The target is a toxin from Pseudomonadota, or possibly one domain of it.

Target sequence: MKRLLFSPAAQRDVEGIWEYSADQWGVDQADHYVDMIGDACTSLATRLRQGVIVDAREGYRKLLVASHAIYYRDEDEAIAIIRVLHGRQDRARNLP

Starting minibinder sequence: MSPEAQRVQEKLLAIVLDEIRRHPGKESFKASYPLSPSLAKDSYAVFFIAFGIKRRIWRYGWKVAEAKVEGGKLVLTVAKRQ

Predicted starting complex, target first:
Amino acid sequence: MKRLLFSPAAQRDVEGIWEYSADQWGVDQADHYVDMIGDACTSLATRLRQGVIVDAREGYRKLLVASHAIYYRDEDEAIAIIRVLHGRQDRARNLP
Amino acid sequence: MSPEAQRVQEKLLAIVLDEIRRHPGKESFKASYPLSPSLAKDSYAVFFIAFGIKRRIWRYGWKVAEAKVEGGKLVLTVAKRQ
């Protein structure tokens, strides 16, 4: 299993998703949604799942989870989670 | 999370909850707890420790405004929710 690394931006993305969800549907639903995102990240690190290549952004992949996309880099020693973006924000231009 | 990361989360949460209980008039405060060298460089574990605390203090009207590793410790800035 590779290490999982979260960029500062990805950390903010997940926190924002949780906060929005908690405000809209309550803490229990927010926890469930973020746990689903976390399980997907783990599945990338264990190689149970693999995202698709992001066009015109060398080295990036994305995995769709519910209403969000996980943008990541599959590095030799780590899965680096770079962004977690909602479908309305799901554009390669939001990648660093 | 590893058992070590879970222990850190519970210890740091206890510190945070105790501060909230004893000083409800504060607008913000810092709380910290030591990390082993291996845990300090595991950004995934560090993030989820802090995030777990954020989720557990939310119902009391508080949030974790910032989390960072400084001097071998996980340091949280805890603030009232606006």

All structures and outcomes here are computed predictions, not experimental measurements.

## Design 1

The starting binder, our first reference, receives asparagine in place of Lys54 and tyrosine in place of Arg55, both on its third helix. Lys54 forms a salt bridge with target Glu19, while Arg55 rests against target Trp18 and pairs with Asp31 and Asp35.

Predicted affinity for this pair of mutations: a decline from the reference. No reliable bound arrangement emerges. Removing positive charges that face acidic residues is a plausible cause, but neither mutation can be singled out.

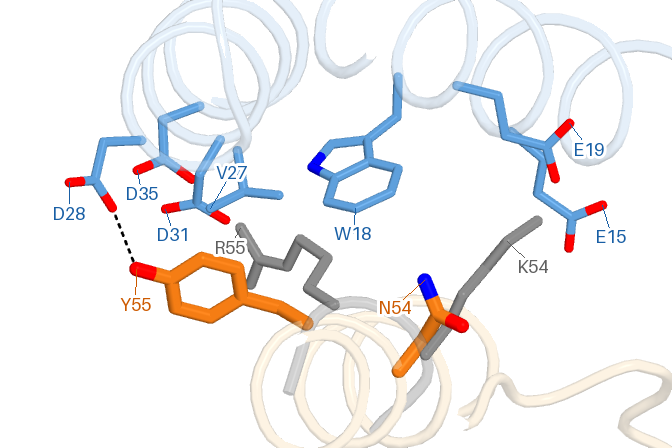
Asparagine and tyrosine in place of binder Lys54 and Arg55 near target Trp18, Glu19, Asp31 and Asp35, with old side chains gray, new ones orange and target residues blue. These views use one predicted model apiece and draw its polar contacts as dashes; the text counts only contacts that most of the models share.

## Design 2

The binder takes lysine in place of Arg55, which contacts target Trp18, Asp31 and Asp35.

Should this mutation be adopted, the target is expected to be held more weakly, so arginine stays. Lysine keeps the Trp18 contact and the Asp31 salt bridge but loses Asp35. Charge alone seems insufficient: arginine's broad guanidinium group can probably span the aspartates as lysine's amine cannot.

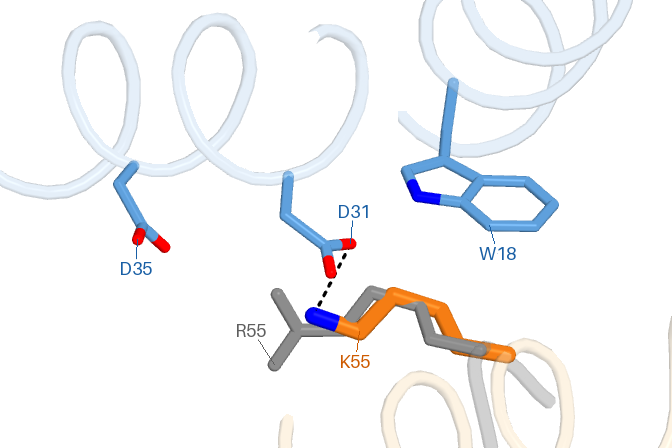
Lysine in place of binder Arg55, with target Trp18, Asp31 and Asp35.

## Design 3

This design puts arginine in place of Lys54, the binder's salt-bridge partner for target Glu19.

So modified, the binder is predicted to bind about as before, and the reference stands. Arginine pairs with Glu19 and adds packing and a salt bridge with target Glu15. Extra charge pairing apparently buys little here, perhaps because water competes for these groups.

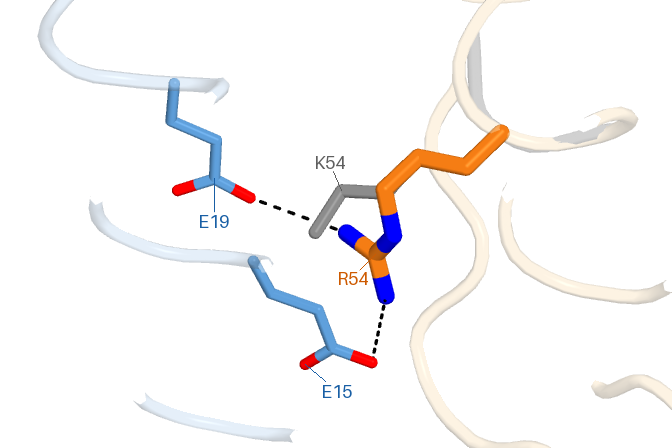
Arginine in place of binder Lys54, with target Glu15 and Glu19.

## Design 4

The mutation is aspartate in place of Phe51, a third-helix residue whose ring lies against target Val14, Glu15, Trp18 and Val34.

Against the reference, this is predicted to make a poorer binder, and it is dropped. The complex cannot be placed with confidence. A carboxylate probably suits this spot badly, facing nonpolar side chains and the like charge of Glu15.

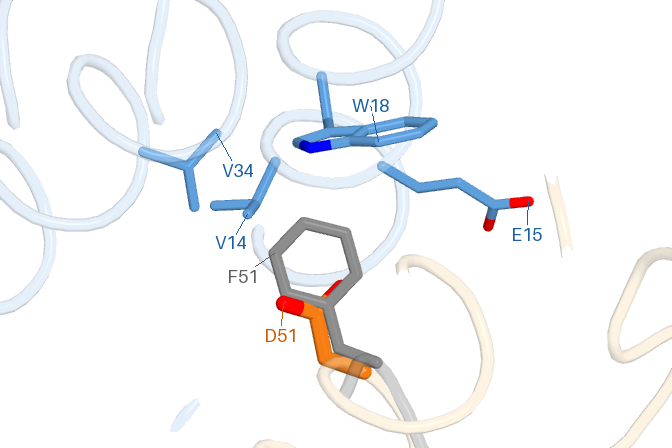
Aspartate in place of binder Phe51, with target Val14, Glu15, Trp18 and Val34.

## Design 5

The binder carries methionine in place of Arg55, which leans on target Trp18 and bridges Asp31 and Asp35.

On evaluation, modelled binding is weaker than the reference's. Methionine touches Trp18 and Asp31 but cannot form salt bridges, and binder Lys54 also loses its pairing with target Glu19. A long nonpolar chain seems to replace only the packing role of arginine, which is retained.

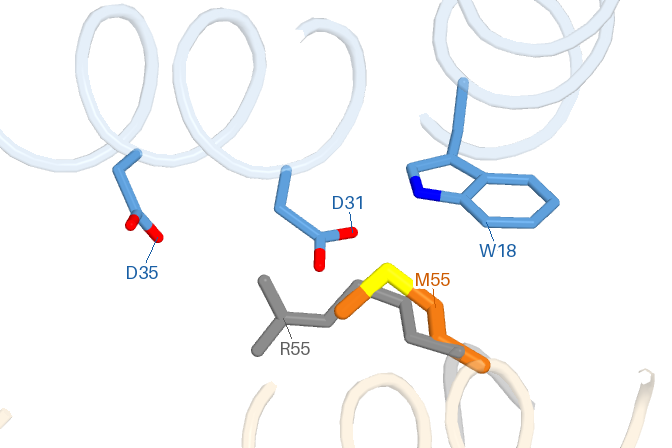
Methionine in place of binder Arg55, with target Trp18, Asp31 and Asp35.

## Design 6

Earlier in the third helix, the binder receives tryptophan in place of Tyr44, which sits against Leu4 and Phe6 on a target strand.

As a result, predicted affinity is neither gained nor lost, and the reference is unchanged. Tryptophan touches Phe6 but not Leu4, while binder Arg81 gains a salt bridge with target Asp23. These changes may offset each other; the larger ring offers no evident advantage.

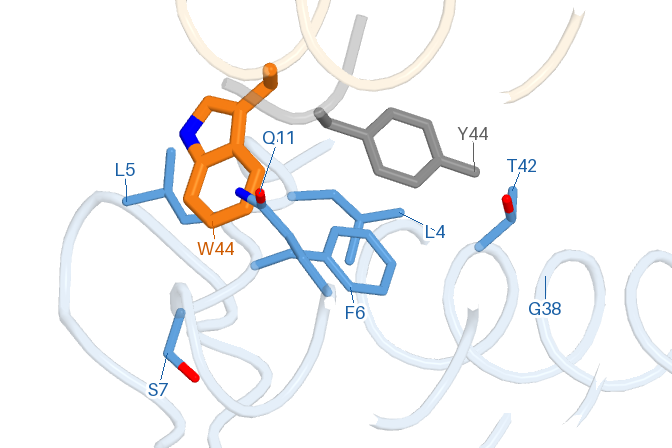
Tryptophan in place of binder Tyr44, with target Leu4, Leu5 and Phe6.

## Design 7

The mutation is histidine in place of Lys54, whose amine pairs with target Glu19.

Computed affinity with histidine: an improvement, making this the new reference. His54 hydrogen-bonds to Glu19 and settles against target Trp18. Its compact ring may help by combining a polar contact with aromatic packing that neither lysine nor arginine provides here.

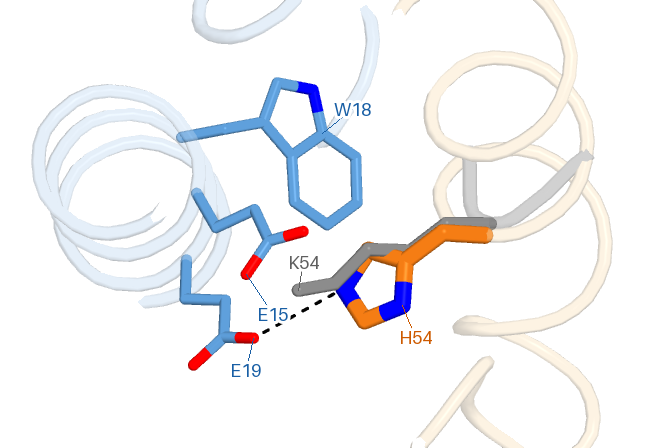
Histidine in place of binder Lys54, with target Glu15, Trp18 and Glu19.

## Design 8

The His54 reference takes valine in place of Ser43 and threonine in place of Phe47, both on the third helix. Ser43 only grazes target Leu5 and Phe6, whereas Phe47 covers target Phe6, Gln11, Val14 and Glu15.

Were these mutations adopted, the predicted hold on the target would be far weaker, so both are discarded. Val43 finds no lasting partner, and Thr47 reaches only Gln11, through packing and a hydrogen bond. Binder Tyr44 trades target Leu4 for Leu5 and a hydrogen bond to the Phe6 backbone, while binder Phe51 loses target Val34. Losing the broad Phe47 ring is a likely cause, although valine may contribute.

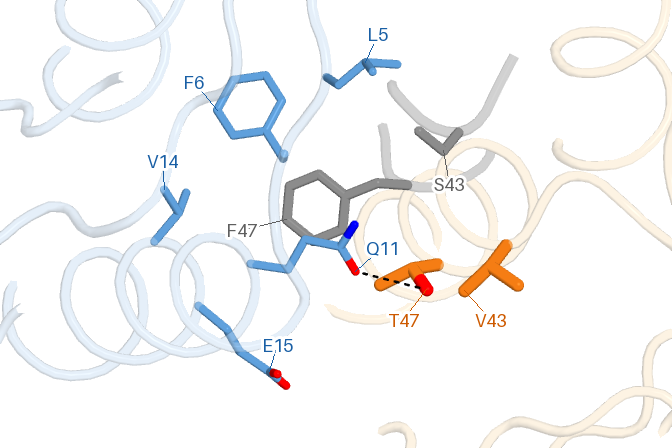
Valine and threonine in place of binder Ser43 and Phe47, with target Leu5, Phe6, Gln11, Val14 and Glu15.

## Design 9

This design has alanine in place of Phe47 and serine in place of Phe51. Together, the original rings cover target Phe6, Gln11, Val14, Glu15, Trp18 and Val34.

The binder is now expected to engage the target less readily, and both rings are restored. Ala47 just brushes Gln11, Ser51 hydrogen-bonds to Glu15, and the binder shifts, drawing its Tyr44 and Phe48 off the target strand. Binder His54 and Arg55 pick up target Glu15, and binder Trp58 hydrogen-bonds to target Asp23. These mostly polar gains apparently cannot repay the lost nonpolar packing.

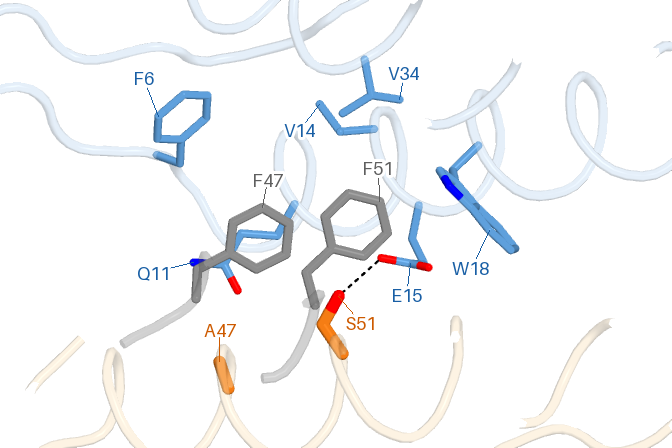
Alanine and serine in place of binder Phe47 and Phe51, with target Phe6, Gln11, Glu15 and Trp18.

## Design 10

The binder takes leucine in place of Phe51, the ring nestled among target Val14, Glu15, Trp18 and Val34.

Relative to the reference, the prediction is a poorer binder, so phenylalanine stays. Leucine only skims Val14, Trp18 and Val34. Binder Phe47 loses target Glu15, although binder Ser43 gains a hydrogen bond to the target Phe6 backbone and binder Arg55 adds packing on target Asp31. Being hydrophobic seems insufficient without the ring's reach and shape.

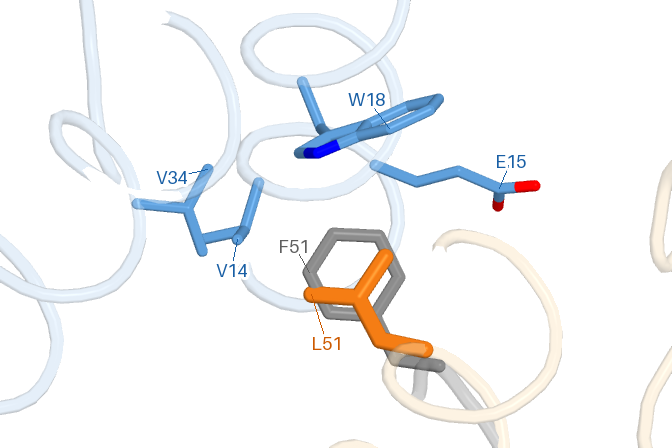
Leucine in place of binder Phe51, with target Val14, Glu15, Trp18 and Val34.

## Design 11

The mutation is histidine in place of Tyr44, which lies on target Leu4 and Phe6.

Once evaluated, this design is predicted to bind more strongly and becomes the reference, carrying His44 and His54. His44 contacts target Leu5 and Phe6 and hydrogen-bonds to the Phe6 backbone. Farther along, binder Trp58 gains target Ala22 and Val27, and binder Arg59 forms a salt bridge with target Asp28, while binder Phe47 gives up target Phe6 and Val14. A smaller polar residue at the strand may let the whole helix seat better.

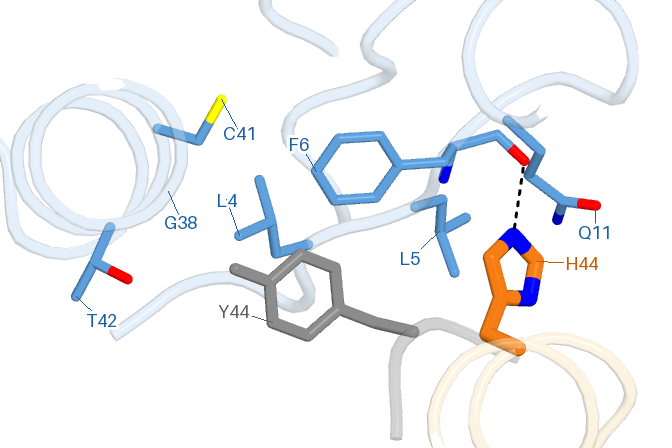
Histidine in place of binder Tyr44, with target Leu4, Leu5 and Phe6.

## Design 12

The binder receives tyrosine in place of both Phe47 and its helix neighbour Phe48, which touch target Gln11 and Phe6 respectively.

In consequence, computed affinity is lost, and neither mutation is kept. Both contacts persist, and Tyr47 adds a hydrogen bond to the Gln11 backbone. The contacts do not explain the decline.

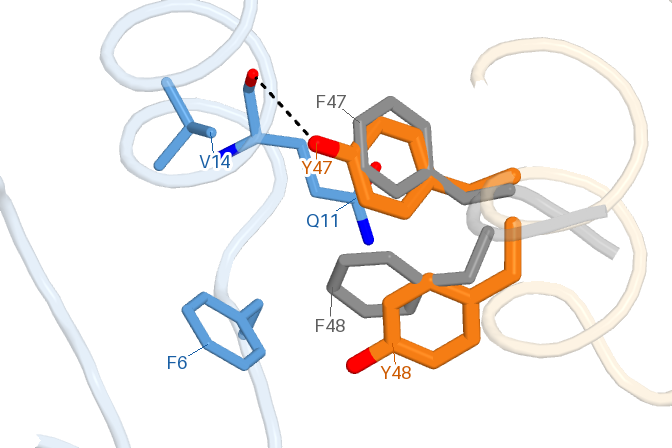
Tyrosines in place of binder Phe47 and Phe48, with target Phe6, Gln11 and Val14.

## Design 13

This design puts glycine in place of Phe48, whose ring meets target Phe6.

Expected affinity with glycine: below that of the reference, which stands. Gly48 makes no sustained contact, binder His44 loses target Leu5, and binder Arg59 parts from target Asp28. Lost aromatic packing is a likely cause, and glycine may also loosen the helix.

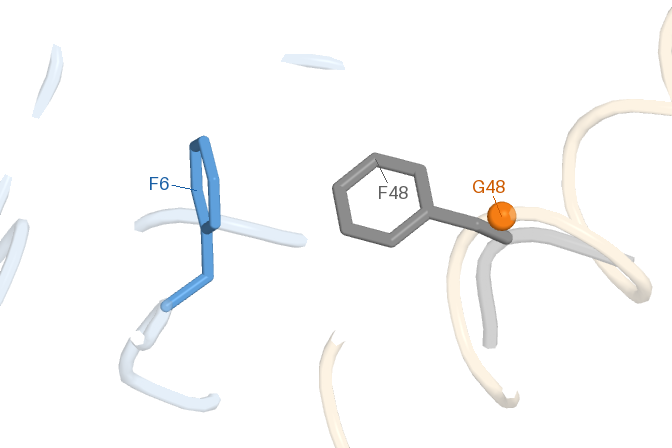
Glycine in place of binder Phe48, with target Phe6.

## Design 14

The binder carries asparagine in place of Phe47 and tyrosine in place of Trp58. Phe47 touches target Gln11, while Trp58, later in the same helix, spreads over target Trp18, Glu19, Ala22 and Val27.

If both were adopted, the target would be held far more weakly in the model, so neither goes forward. Asn47 hydrogen-bonds to Gln11, and Tyr58 keeps tryptophan's partners while adding a hydrogen bond to target Asp23. Binder Phe51 loses target Val14. Smaller, more polar side chains may bury less surface, but their separate effects are unknown.

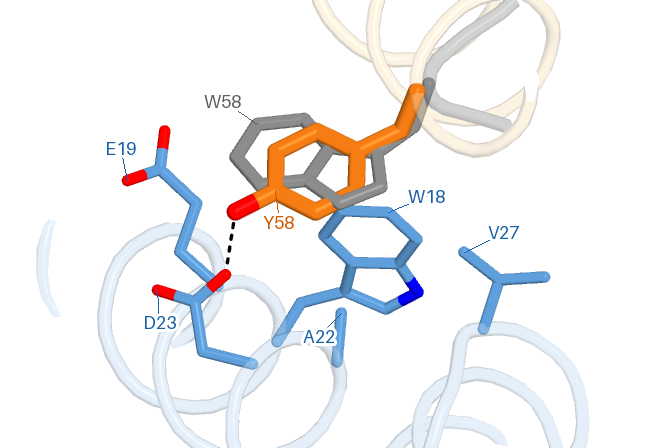
Tyrosine in place of binder Trp58, with target Trp18, Glu19, Ala22, Asp23 and Val27.

## Design 15

The mutation is tyrosine in place of Phe51, adding a hydroxyl to the ring that contacts target Val14, Glu15, Trp18 and Val34.

With it, the binder is predicted to bind far less readily, and the reference holds. Tyr51 loses Val34 but keeps the other partners. The hydroxyl probably meets a snug nonpolar site with neither room nor a hydrogen-bond partner for it.

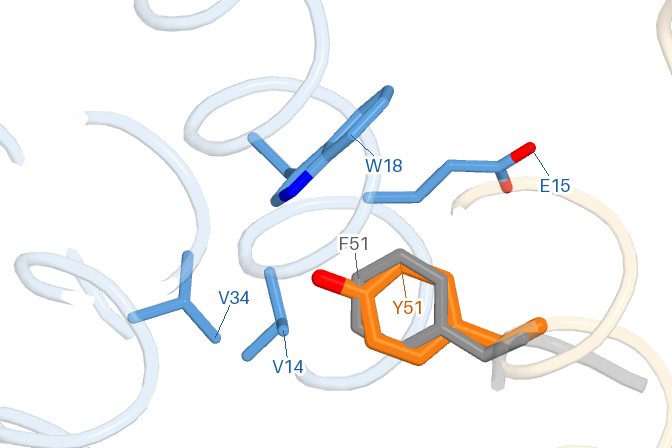
Tyrosine in place of binder Phe51, with target Val14, Glu15, Trp18 and Val34.

## Design 16

The binder takes threonine in place of Ser43 and asparagine in place of His44. Ser43 has no consistent contact, while His44 touches target Leu5 and Phe6 and hydrogen-bonds to the Phe6 backbone.

Against the reference, the pair is predicted to make a better binder, and this design becomes the reference. Asn44 reproduces histidine's contacts, and Thr43 lightly brushes target Gln11. Such similar contacts leave the gain unexplained, and neither mutation can take sole credit.

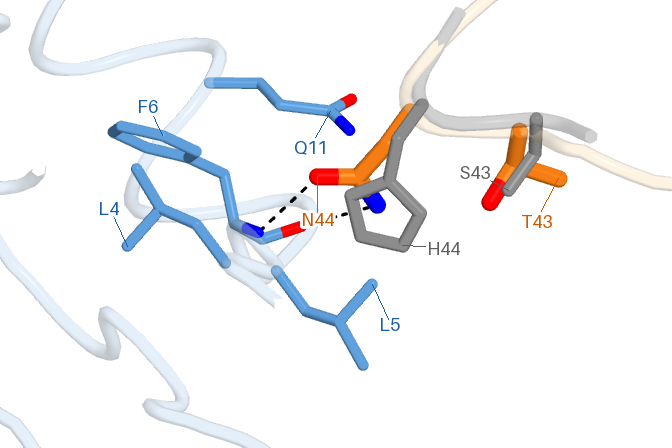
Threonine and asparagine in place of binder Ser43 and His44, with target Leu5, Phe6 and Gln11.

## Design 17

This design has tyrosine in place of His54 and lysine in place of Arg55. Both original residues touch target Trp18; His54 also hydrogen-bonds to target Glu19, and Arg55 pairs with target Asp31 and Asp35.

Evaluation predicts far weaker binding than the reference's, so both mutations are dropped. Tyr54 keeps the hydrogen bond but lies against target Glu15 and Glu19 instead of Trp18. Lys55 loses Asp35, and binder Phe51 loses target Val34. Lysine alone is unfavorable in design 2, and tyrosine's missing Trp18 contact may add to the cost.

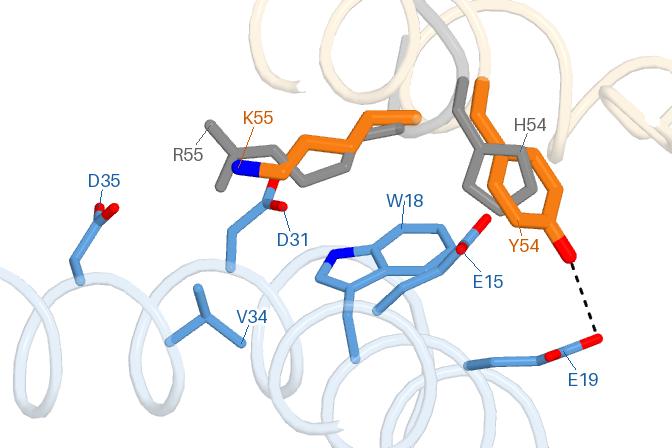
Tyrosine and lysine in place of binder His54 and Arg55, with target Glu15, Trp18, Glu19, Asp31 and Asp35.

## What the predictions favor

Design 16 is the best overall, carrying Thr43, Asn44 and His54. It is predicted to bind far better than the start, with a confidently modelled interface.

Final sequence: MSPEAQRVQEKLLAIVLDEIRRHPGKESFKASYPLSPSLAKDTNAVFFIAFGIHRRIWRYGWKVAEAKVEGGKLVLTVAKRQ

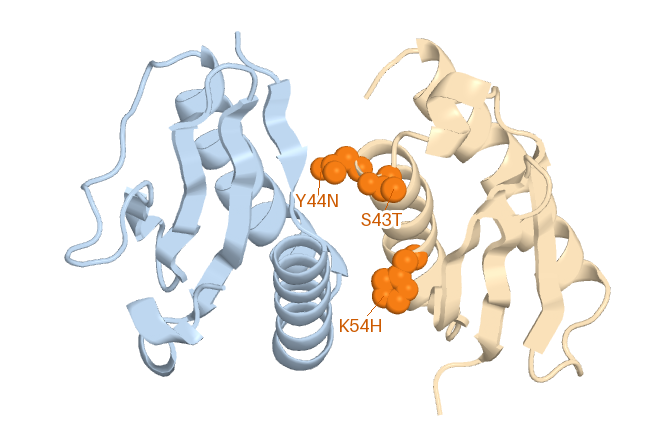
The final complex, with the target pale blue, the binder pale orange and side chains that differ from the start as orange spheres.

The predictions favor an interface carried by the binder's third helix. At the target strand, they prefer a compact polar residue at binder position 44 that hydrogen-bonds to the target Phe6 backbone: histidine or, better, asparagine together with Thr43. In the middle, they favor phenylalanine at binder positions 47, 48 and 51, facing target Gln11, Phe6 and the Val14, Trp18 and Val34 patch respectively. The evidence is clearest for Phe51; Phe47 is only ever changed alongside another residue.

Around target Trp18, the preferred binder residues combine packing with polar contacts: His54 reaches target Glu19, and Arg55 reaches target Asp31 and Asp35. Binder Trp58 extends the packing to target Ala22 and Val27, and binder Arg59 touches Val27 and pairs with target Asp28, though neither is tested alone.

The predictions disfavor shrinking the binder's central rings, giving them hydroxyls, placing an acid at position 51, or replacing Arg55, even with lysine. In these designs, new hydrogen bonds do not appear to make up for losing that aromatic packing.